# Mutating a nanobody against a Micrarchaeota metal-chelating domain protein

The target is a zinc- or iron-chelating domain protein from Candidatus Micrarchaeota, possibly a single domain of it: MGSCLQSGKCCTSFGVCVTPFDLLRISKAIGLKPEDIVQFIPEPPNRERTEPAVIVDTGKFLMVLKWKKELICMFYSGSGCNIYEDRPMLCRTYPFCLKNGKFSEMKSRVCPSSWIPEAMEKKQYLADLKQYEKEVMAYRLMVEKWNGKGGGSFIGFLKYSIKEAKKLSKLF

The starting binder is a 116-residue nanobody: EVQLVESGGGQVETGGSLRLSCQASGSNFEDLLLAWFRQRPGKEREFVATISPGGSYITYGSSVKGRFTISRDNAKSTVYLQMNSLKPEDTAVYYCYASYGITPSWGQGTQVTVSS

Co-folded model of the target and the binder:
């Protein structure tokens, strides 16, 4: 048992999917605009992740954090995450998930060692997982509406989704 | 801003091979995410392959995995798509794609025709 070692493996192993709720929190915390911290990457055919793909320029794309180089998250310092307390919900909850409403682990994980949270941390992980579910569901509805209108540009989607997330954040 | 020019398309028999090239000009090539898409007759544009800026992480569409290989040569500012074991369903216009942050660039496309 233990806590996250900040190994950086998840920061350097895949694109970190985000929602506009994540972007609002990060922007508030560090003063960068959403357009300076995200990029869009082509959606692979296998859709085993929870965040939906966005239609832009007739293609499907994922909204993820920018890399500073070679799959390295822009916020990874080499020894840890520069925004650890304000991480996207994906990063706060990885490698854990909810299965049928119950705390579980993802089958494939890049963490260097097996660990489970202590009882106090587990309560925080459960709270974050519930919040993540809410935010992803809201994001799916935003993306469905956007895609249903035929999509648009990357900056158009970013502005639209941030505006919607601001409205919904007041209701959460 | 990045300009992309594809080459290497053409006609080939089933089971044959082609190598597509895409020459980039403009911004720092080594920072670009690069990809190939294709548009088959009567279909929407679909993902084929992508390669990370450093070349270490590569993903393929399920219909081409094992037959196509994406690569990049940063010194020549060029991305390649080696297409082996071609099938009639691979007939399409192939587009080079590059992005930097939220700024996309597309090539004009090159035709690949695979005869039975």
């Amino acid at each position: 048992m233990g806590s996250c070692l900040q190994s950086g493996k998840c920061c350097t192993s895949f694109g970190v999917c985000v929602t506009p709720f994540d972007l609002l929190r990060i922007s508030k915390a560090i003063g960068l605009k959403p357009e300076d911290i995200v990029q869009f990457i082509p959606e692979p055919p296998n859709r085993e992740r929870t965040e939906p793909a966005v239609i832009v320029d007739t293609g499907k794309f994922l909204m993820v954090l920018k890399w500073k180089k070679e799959l390295i998250c822009m916020f990874y310092s080499g020894s840890g995450c520069n925004i650890y307390e304000d991480r996207p919900m994906l990063c706060r909850t990885y490698p854990f998930c909810l299965k049928n409403g119950k705390f579980s682990e993802m089958k494939s994980r890049v963490c260097p060692s097996s660990w489970i949270p202590e009882a106090m941390e587990k309560k925080q992980y459960l709270a974050d997982l519930k919040q993540y579910e809410k935010e992803v569901m809201a994001y799916r509805l935003m993306v469905e509406k956007w895609n249903g209108k035929g999509g648009g540009s990357f900056i158009g989607f970013l502005k639209y989704s941030i505006k919607e997330a601001k409205k919904l954040s007041k209701l959460f | 801003e990045v300009q992309l020019v594809e080459s290497g398309g053409g006609q080939v028999e089933t089971g044959g091979s082609l190598r597509l090239s895409c020459q980039a000009s403009g911004s720092n090539f080594e920072d670009l995410l690069l990809a190939w898409f294709r548009q088959r007759p009567g279909k929407e544009r679909e993902f084929v392959a992508t390669i990370s800026p450093g070349g270490s992480y590569i993903t393929y569409g399920s219909s081409v995995k094992g037959r196509f290989t994406i690569s990049r040569d940063n010194a020549k500012s060029t991305v390649y798509l080696q297409m082996n074991s071609l099938k009639p369903e691979d007939t399409a216009v192939y587009y080079c794609y590059a992005s930097y942050g939220i700024t996309p660039s597309w090539g004009q496309g090159t035709q690949v025709t695979v005869s039975s």

Residues are numbered sequentially along each chain, not by an antibody scheme. The site combines strands, loops and helices. The nanobody's CDR3 lies against a hydrophobic patch formed by the target's Val38, Phe40, Phe61, Phe154 and Ile155. CDR1 and the framework cover the target's Ile41 to Pro45 stretch, while CDR2 meets its Trp67, Glu70 and Leu71.

Nothing here has been measured: all structures and effects on binding come from a model. In each round, a script mutates the best design so far, the incumbent, and the variant is compared with it.

## 1. Leu33 to Gly and Gly101 to Ala

This pair is predicted to bind more weakly, so the starting design stays the incumbent. The variant has no reliable docked structure. In the incumbent, CDR1's Leu33 rests on the target's Ile41, Pro42 and Trp67, and CDR3's Gly101 grazes Val38, Gln39, Phe40 and Lys66. Stripping a hydrophobic side chain from the first site or crowding the second could each do harm.

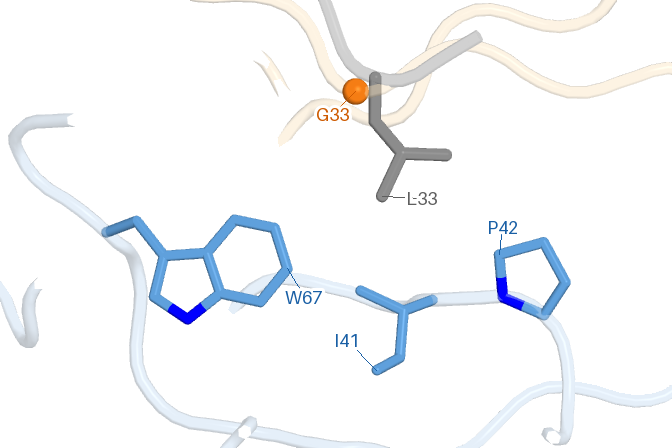
Leu33 to Gly near the target's Ile41, Pro42 and Trp67, with the old side chain gray, the new residue orange and the target blue. The close-ups each come from a single predicted structure, whose polar contacts are dashed; only those that persist from model to model count as bonds in the text.

## 2. Tyr100 to Arg

Arg100 outperforms in silico and joins the incumbent. Neither side chain at this CDR3 position makes a consistent contact with the target, and the binder's Ile102 even loses its packing against the target's Val38. The contacts do not explain the gain.

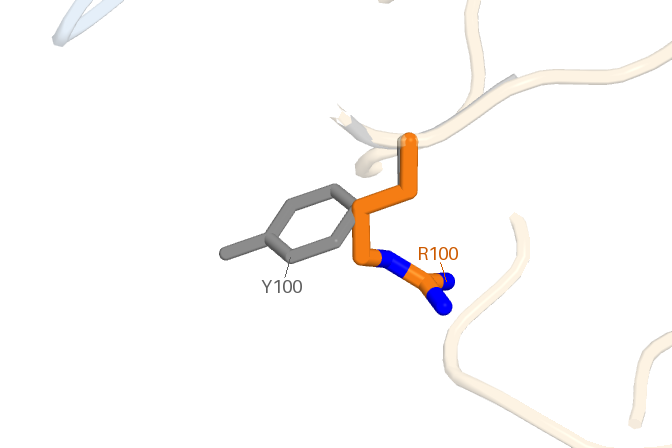
Tyr100 to Arg, with no target residue close enough to be drawn.

## 3. Tyr57 to Met

Predicted affinity is essentially unchanged, and Tyr57 stays. This CDR2 tyrosine lies against the target's Ile41 and Leu71 and makes a backbone hydrogen bond to Glu70. Methionine keeps only the Leu71 contact, while the framework's Phe47 picks up the target's Pro45. A flexible hydrophobic chain seems an adequate substitute for the ring.

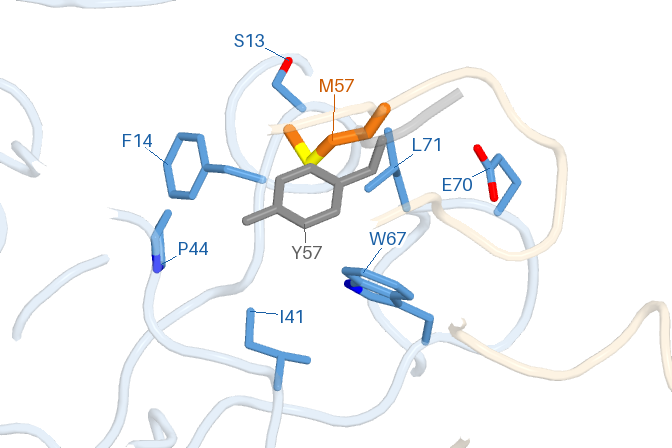
Tyr57 to Met among target residues including Ile41, Trp67, Glu70 and Leu71.

## 4. Pro104 to Tyr

This mutation is expected to enhance affinity greatly, and it is carried forward. Proline at this CDR3 position touches only the target's Phe154. Tyrosine keeps that contact, reaches Val56 and hydrogen-bonds to Asp57. Elsewhere, the binder's Arg45 settles against the target's Thr58, and its Thr59 leaves the target's Pro44.

Tyrosine probably suits this spot because it offers both a ring for hydrophobic neighbors and a hydrogen-bond donor for an acidic one.

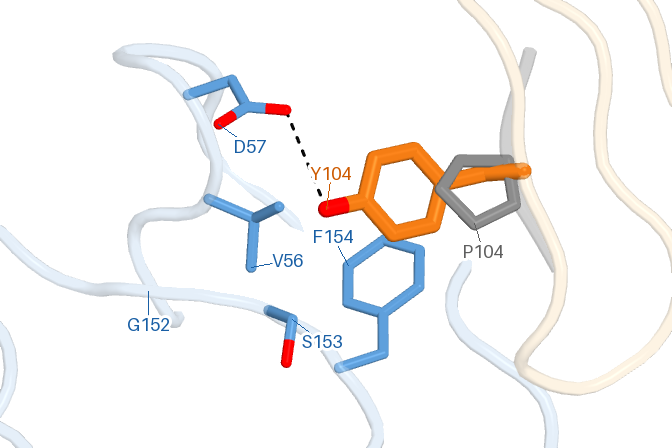
Pro104 to Tyr beside the target's Val56, Asp57 and Phe154.

## 5. Ser52 to Gly

The Gly52 variant underperforms in silico and is dropped. Ser52, in CDR2, hydrogen-bonds to the target's Glu70, and glycine has no hydroxyl to do so. Bonds to Glu70 from the backbones of Gly54 and Gly55 and from Ser56 also disappear. New packing by the binder's Tyr57 on Ile41 and Thr59 on Pro44 does not compensate. The serine appears to help organize the whole loop around the carboxylate.

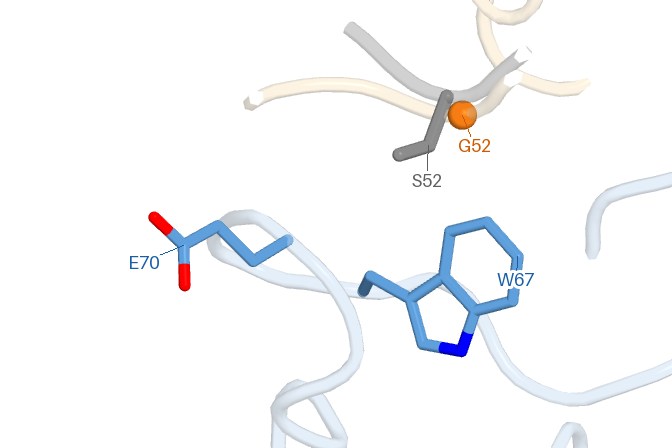
Ser52 to Gly near the target's Trp67 and Glu70.

## 6. Tyr97 to Arg

With arginine here, the nanobody is predicted to bind far more weakly, so the incumbent stands. Tyr97, at the base of CDR3, packs against the target's Phe61, whereas the variant cannot be placed with confidence. A charged side chain is probably a poor replacement for a ring on this aromatic surface.

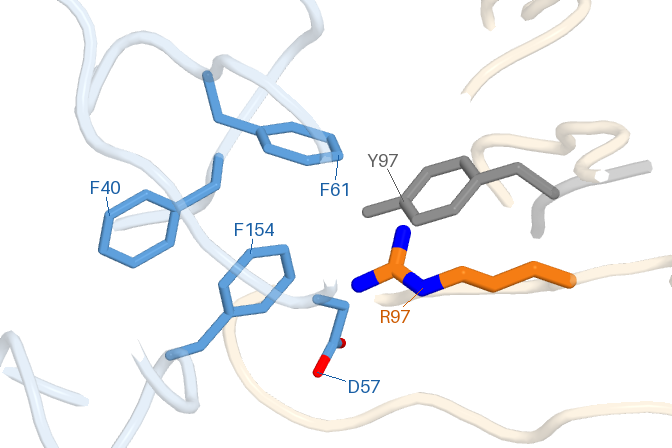
Tyr97 to Arg with the target's Phe40, Asp57, Phe61 and Phe154.

## 7. Pro53 to Lys

Lys53 is expected to reduce affinity and is not kept. The CDR2 proline only brushes the target's Glu70. Lysine comes near both Glu70 and Lys68 without forming a salt bridge, and the binder's Leu33 loses its contact with the target's Trp67. Proline's rigidity may help shape the loop, and a positive charge near Lys68 may be unwelcome.

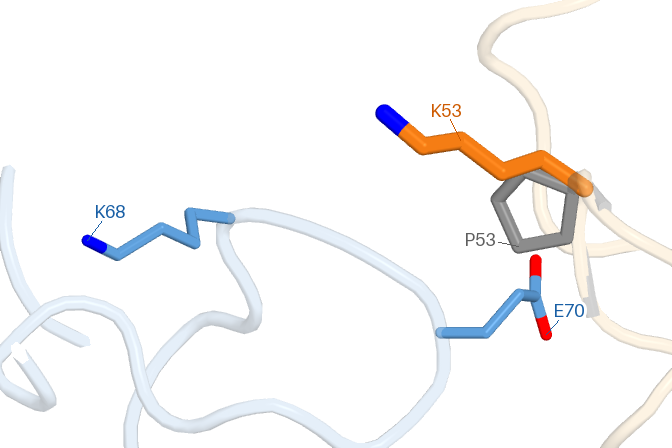
Pro53 to Lys near the target's Lys68 and Glu70.

## 8. Leu33 to Met and Tyr57 to Phe

Together these underperform in silico by a wide margin, and both are discarded. Met33 keeps the target's Ile41 and Trp67 but loses Pro42. Tyr57 now touches Trp67 and Leu71 in the incumbent, and Phe57 keeps only Leu71. Both swaps look conservative, yet each thins the packing. Methionine's tolerance at 57 in round 3 casts suspicion on Met33, though neither mutation is tested alone.

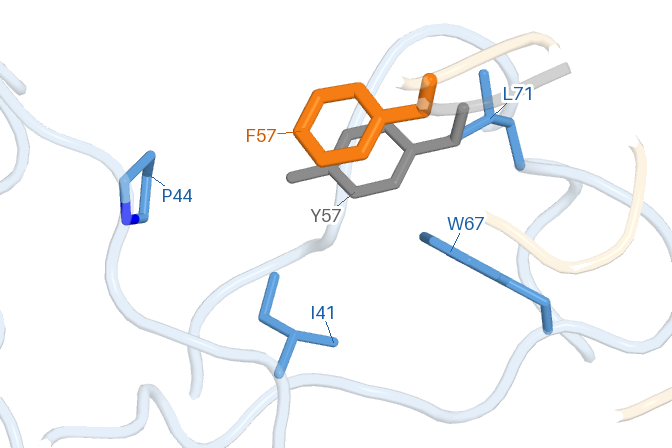
Tyr57 to Phe with the target's Ile41, Pro44, Trp67 and Leu71.

## 9. Ser52 to Thr and Ser56 to Thr

The double threonine variant is predicted to bind more weakly, and the serines remain. Thr56 still packs on and hydrogen-bonds to the target's Glu70. Thr52, however, trades its Glu70 bond for contact with Trp67. The two effects cannot be separated, but the result echoes round 5: position 52 seems to need a hydroxyl aimed at Glu70.

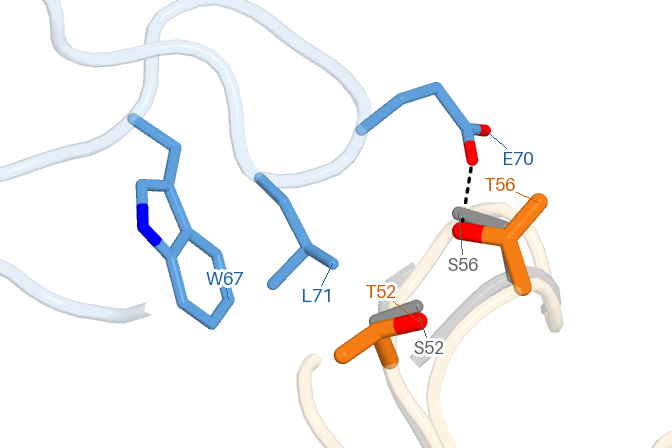
Ser52 to Thr and Ser56 to Thr beside the target's Trp67, Glu70 and Leu71.

## 10. Tyr97 to Phe and Ile102 to Val

The combination is expected to enhance affinity and becomes the incumbent. Phe97 keeps the target's Phe61 and adds Phe154. The shorter Val102 holds on to Glu35 and Phe40 but gives up Ile155. The binder's Tyr104 gains contact with the target's Ser153, while Gly55 loses its backbone bond to Glu70. Slightly smaller side chains may let CDR3 sit better on the hydrophobic patch, but neither mutation can take the credit alone.

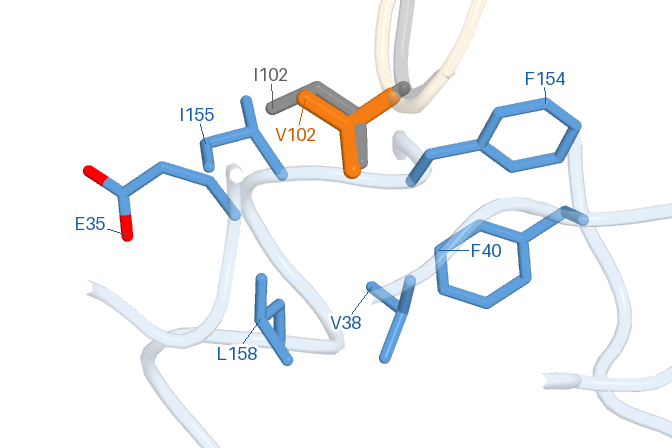
Ile102 to Val among target residues including Glu35, Phe40 and Ile155.

## 11. Gly101 to Ala and Tyr104 to Trp

A large reduction in affinity is expected from this pair, which is rejected. No dependable binding mode emerges. In the incumbent, Gly101 skims the target's Val38, Gln39, Phe40, Lys66 and Phe154, and Tyr104 fits against Val56, Ser153 and Phe154 while bonding to Asp57. Both mutations add bulk where there may be little room.

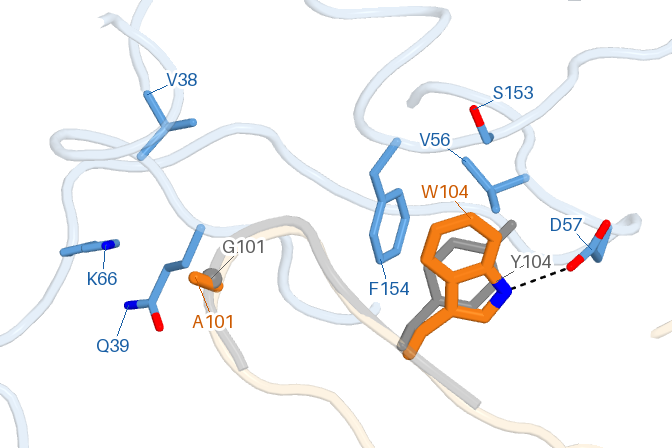
Gly101 to Ala and Tyr104 to Trp with target residues including Val38, Gln39, Asp57 and Phe154.

## 12. Ala35 to Arg

Arg35 badly underperforms in silico, leaving the incumbent unchanged. The binder's Ala35, at the end of CDR1, makes only glancing contact with the target's Pro42, and the variant yields no trustworthy complex. The binder's Leu33, Phe37 and Phe47 already surround that proline, so a long, charged side chain probably cannot fit.

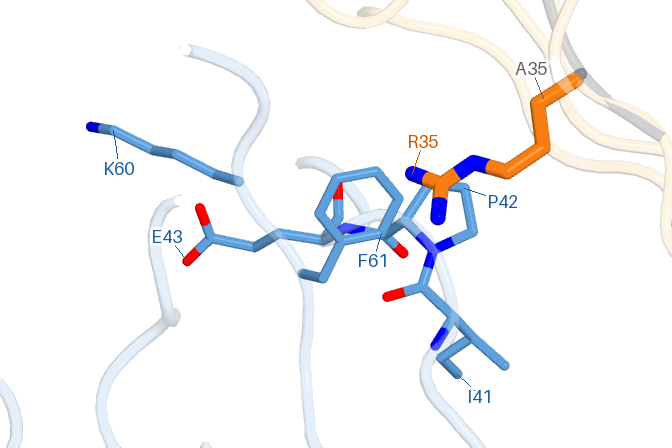
Ala35 to Arg laid onto the incumbent's pose, near target residues including Pro42, Glu43 and Phe61.

## 13. Gly101 to Glu

The Glu101 variant is predicted to bind more weakly, so glycine stays. Where glycine only grazes the surface, glutamate packs on the target's Lys66 and forms a salt bridge with it. That attractive contact evidently comes at a greater cost. Given that both Ala101 variants also lose, the loop may need glycine's small size or backbone freedom.

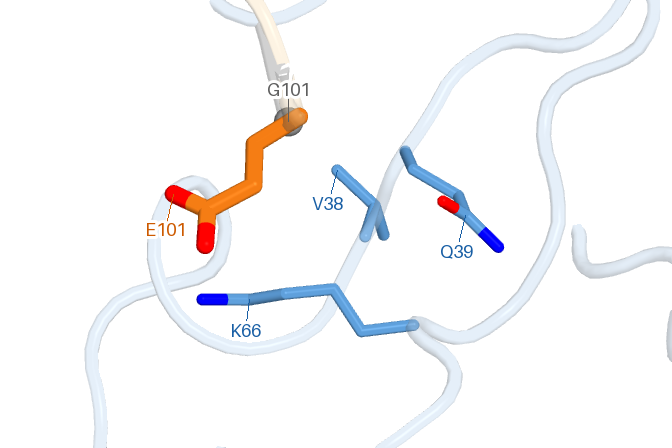
Gly101 to Glu beside the target's Val38, Gln39 and Lys66.

## 14. Phe97 to Leu and Gly101 to Met

Predicted binding is much weaker with these two, and neither is retained. The model finds no convincing placement. Leucine removes the ring that touches the target's Phe61 and Phe154, while methionine puts a long side chain where glycine runs close to Val38, Gln39 and Lys66. Either could be responsible.

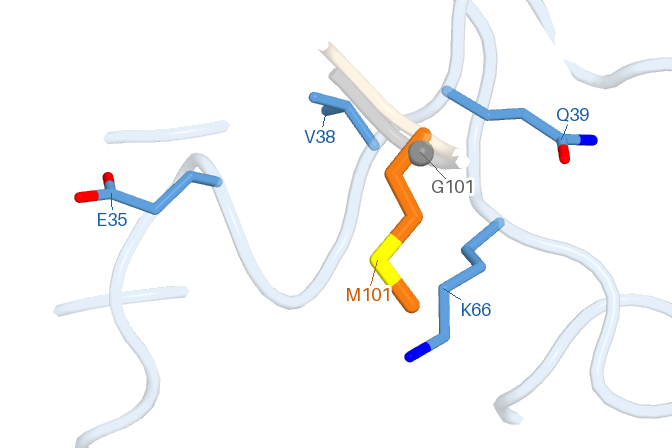
Gly101 to Met near the target's Glu35, Val38, Gln39 and Lys66.

## 15. Tyr57 to Pro and Phe97 to Tyr

In silico, this variant underperforms heavily, and the incumbent holds. Its docking is too uncertain to read contacts from. Tyr97 restores a residue that earlier incumbents carried, so proline is the likelier cause, though this is not isolated. It removes the side chain lying on the target's Trp67 and Leu71, and may distort the backbone beside the Glu70-binding loop.

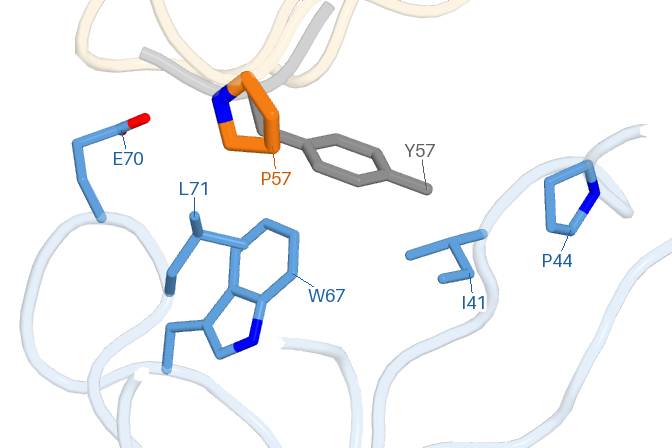
Tyr57 to Pro laid onto the incumbent's pose, with target residues including Trp67, Glu70 and Leu71.

## 16. Tyr104 to Trp

Tryptophan is expected to reduce affinity and is set aside. It still hydrogen-bonds to the target's Asp57 and packs on Ser153 and Phe154. It also leans on Asp57, but loses Val56, while the binder's Tyr57 gains the target's Ile41. The larger ring apparently fits less well. This loss is milder than in round 11, suggesting that Ala101 adds its own penalty there.

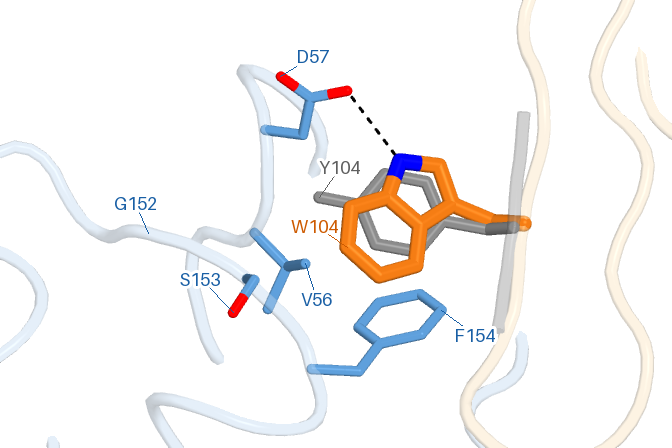
Tyr104 to Trp with target residues including Val56, Asp57, Ser153 and Phe154.

## 17. Phe97 to Ile

The Ile97 variant is predicted to bind far more weakly and is not adopted. Phenylalanine packs on the target's Phe61 and Phe154, whereas isoleucine scarcely reaches Phe61. The binder's Trp106 loses Phe61 too, although Val102 gains the target's Ile155. Alongside the arginine and leucine variants, this suggests that position 97 needs an aromatic ring, and that hydrophobicity alone is not enough.

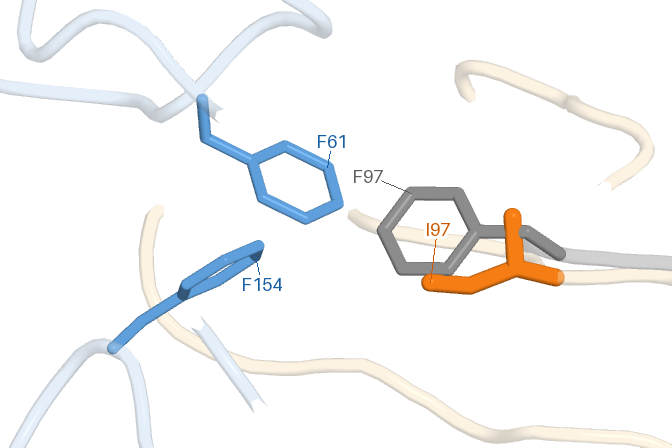
Phe97 to Ile beside the target's Phe61 and Phe154.

## What this target wants from a binder

The best design is the incumbent from round 10, carrying Phe97, Arg100, Val102 and Tyr104: EVQLVESGGGQVETGGSLRLSCQASGSNFEDLLLAWFRQRPGKEREFVATISPGGSYITYGSSVKGRFTISRDNAKSTVYLQMNSLKPEDTAVYYCFASRGVTYSWGQGTQVTVSS

It has a confidently modelled interface and is predicted to bind far more tightly than the starting nanobody.

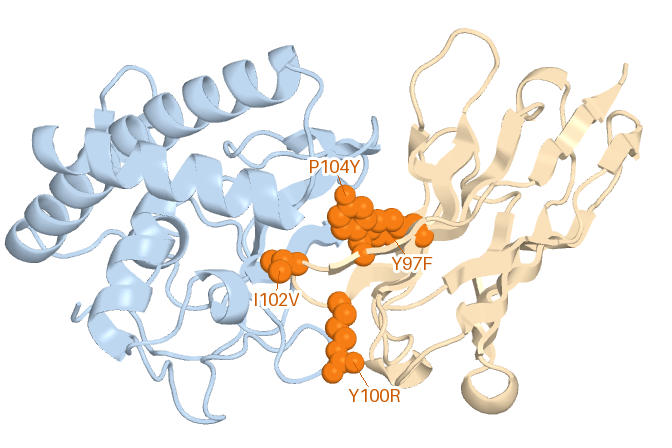
The final complex, with the target pale blue, the binder pale orange and the side chains that differ from the start as orange spheres.

The predictions favor aromatic rings around the target's Phe61 and Phe154. Binder position 97 wants a ring, with phenylalanine in the best design. Position 104 does best with tyrosine, which reaches the target's Val56 and Asp57 and gives the largest predicted gain. The framework's Phe37 and Trp106 also cover Phe61, and a compact hydrophobic residue at 102 meets the target's Phe40. Arg100 is favored for reasons the contacts leave open.

At the target's Glu70, the predictions favor small hydrogen-bond donors, especially the binder's Ser52, in a loop that retains Pro53 and Ser56. Leu33 suits the target's Ile41 and Pro42, and position 57 accepts tyrosine or methionine against Leu71.

The changes to avoid are arginine at 35, non-aromatic residues at 97, tryptophan at 104 and probably proline at 57. Gly101 is best left alone: every variant that replaces it is predicted to bind more weakly, even the one that gains a salt bridge.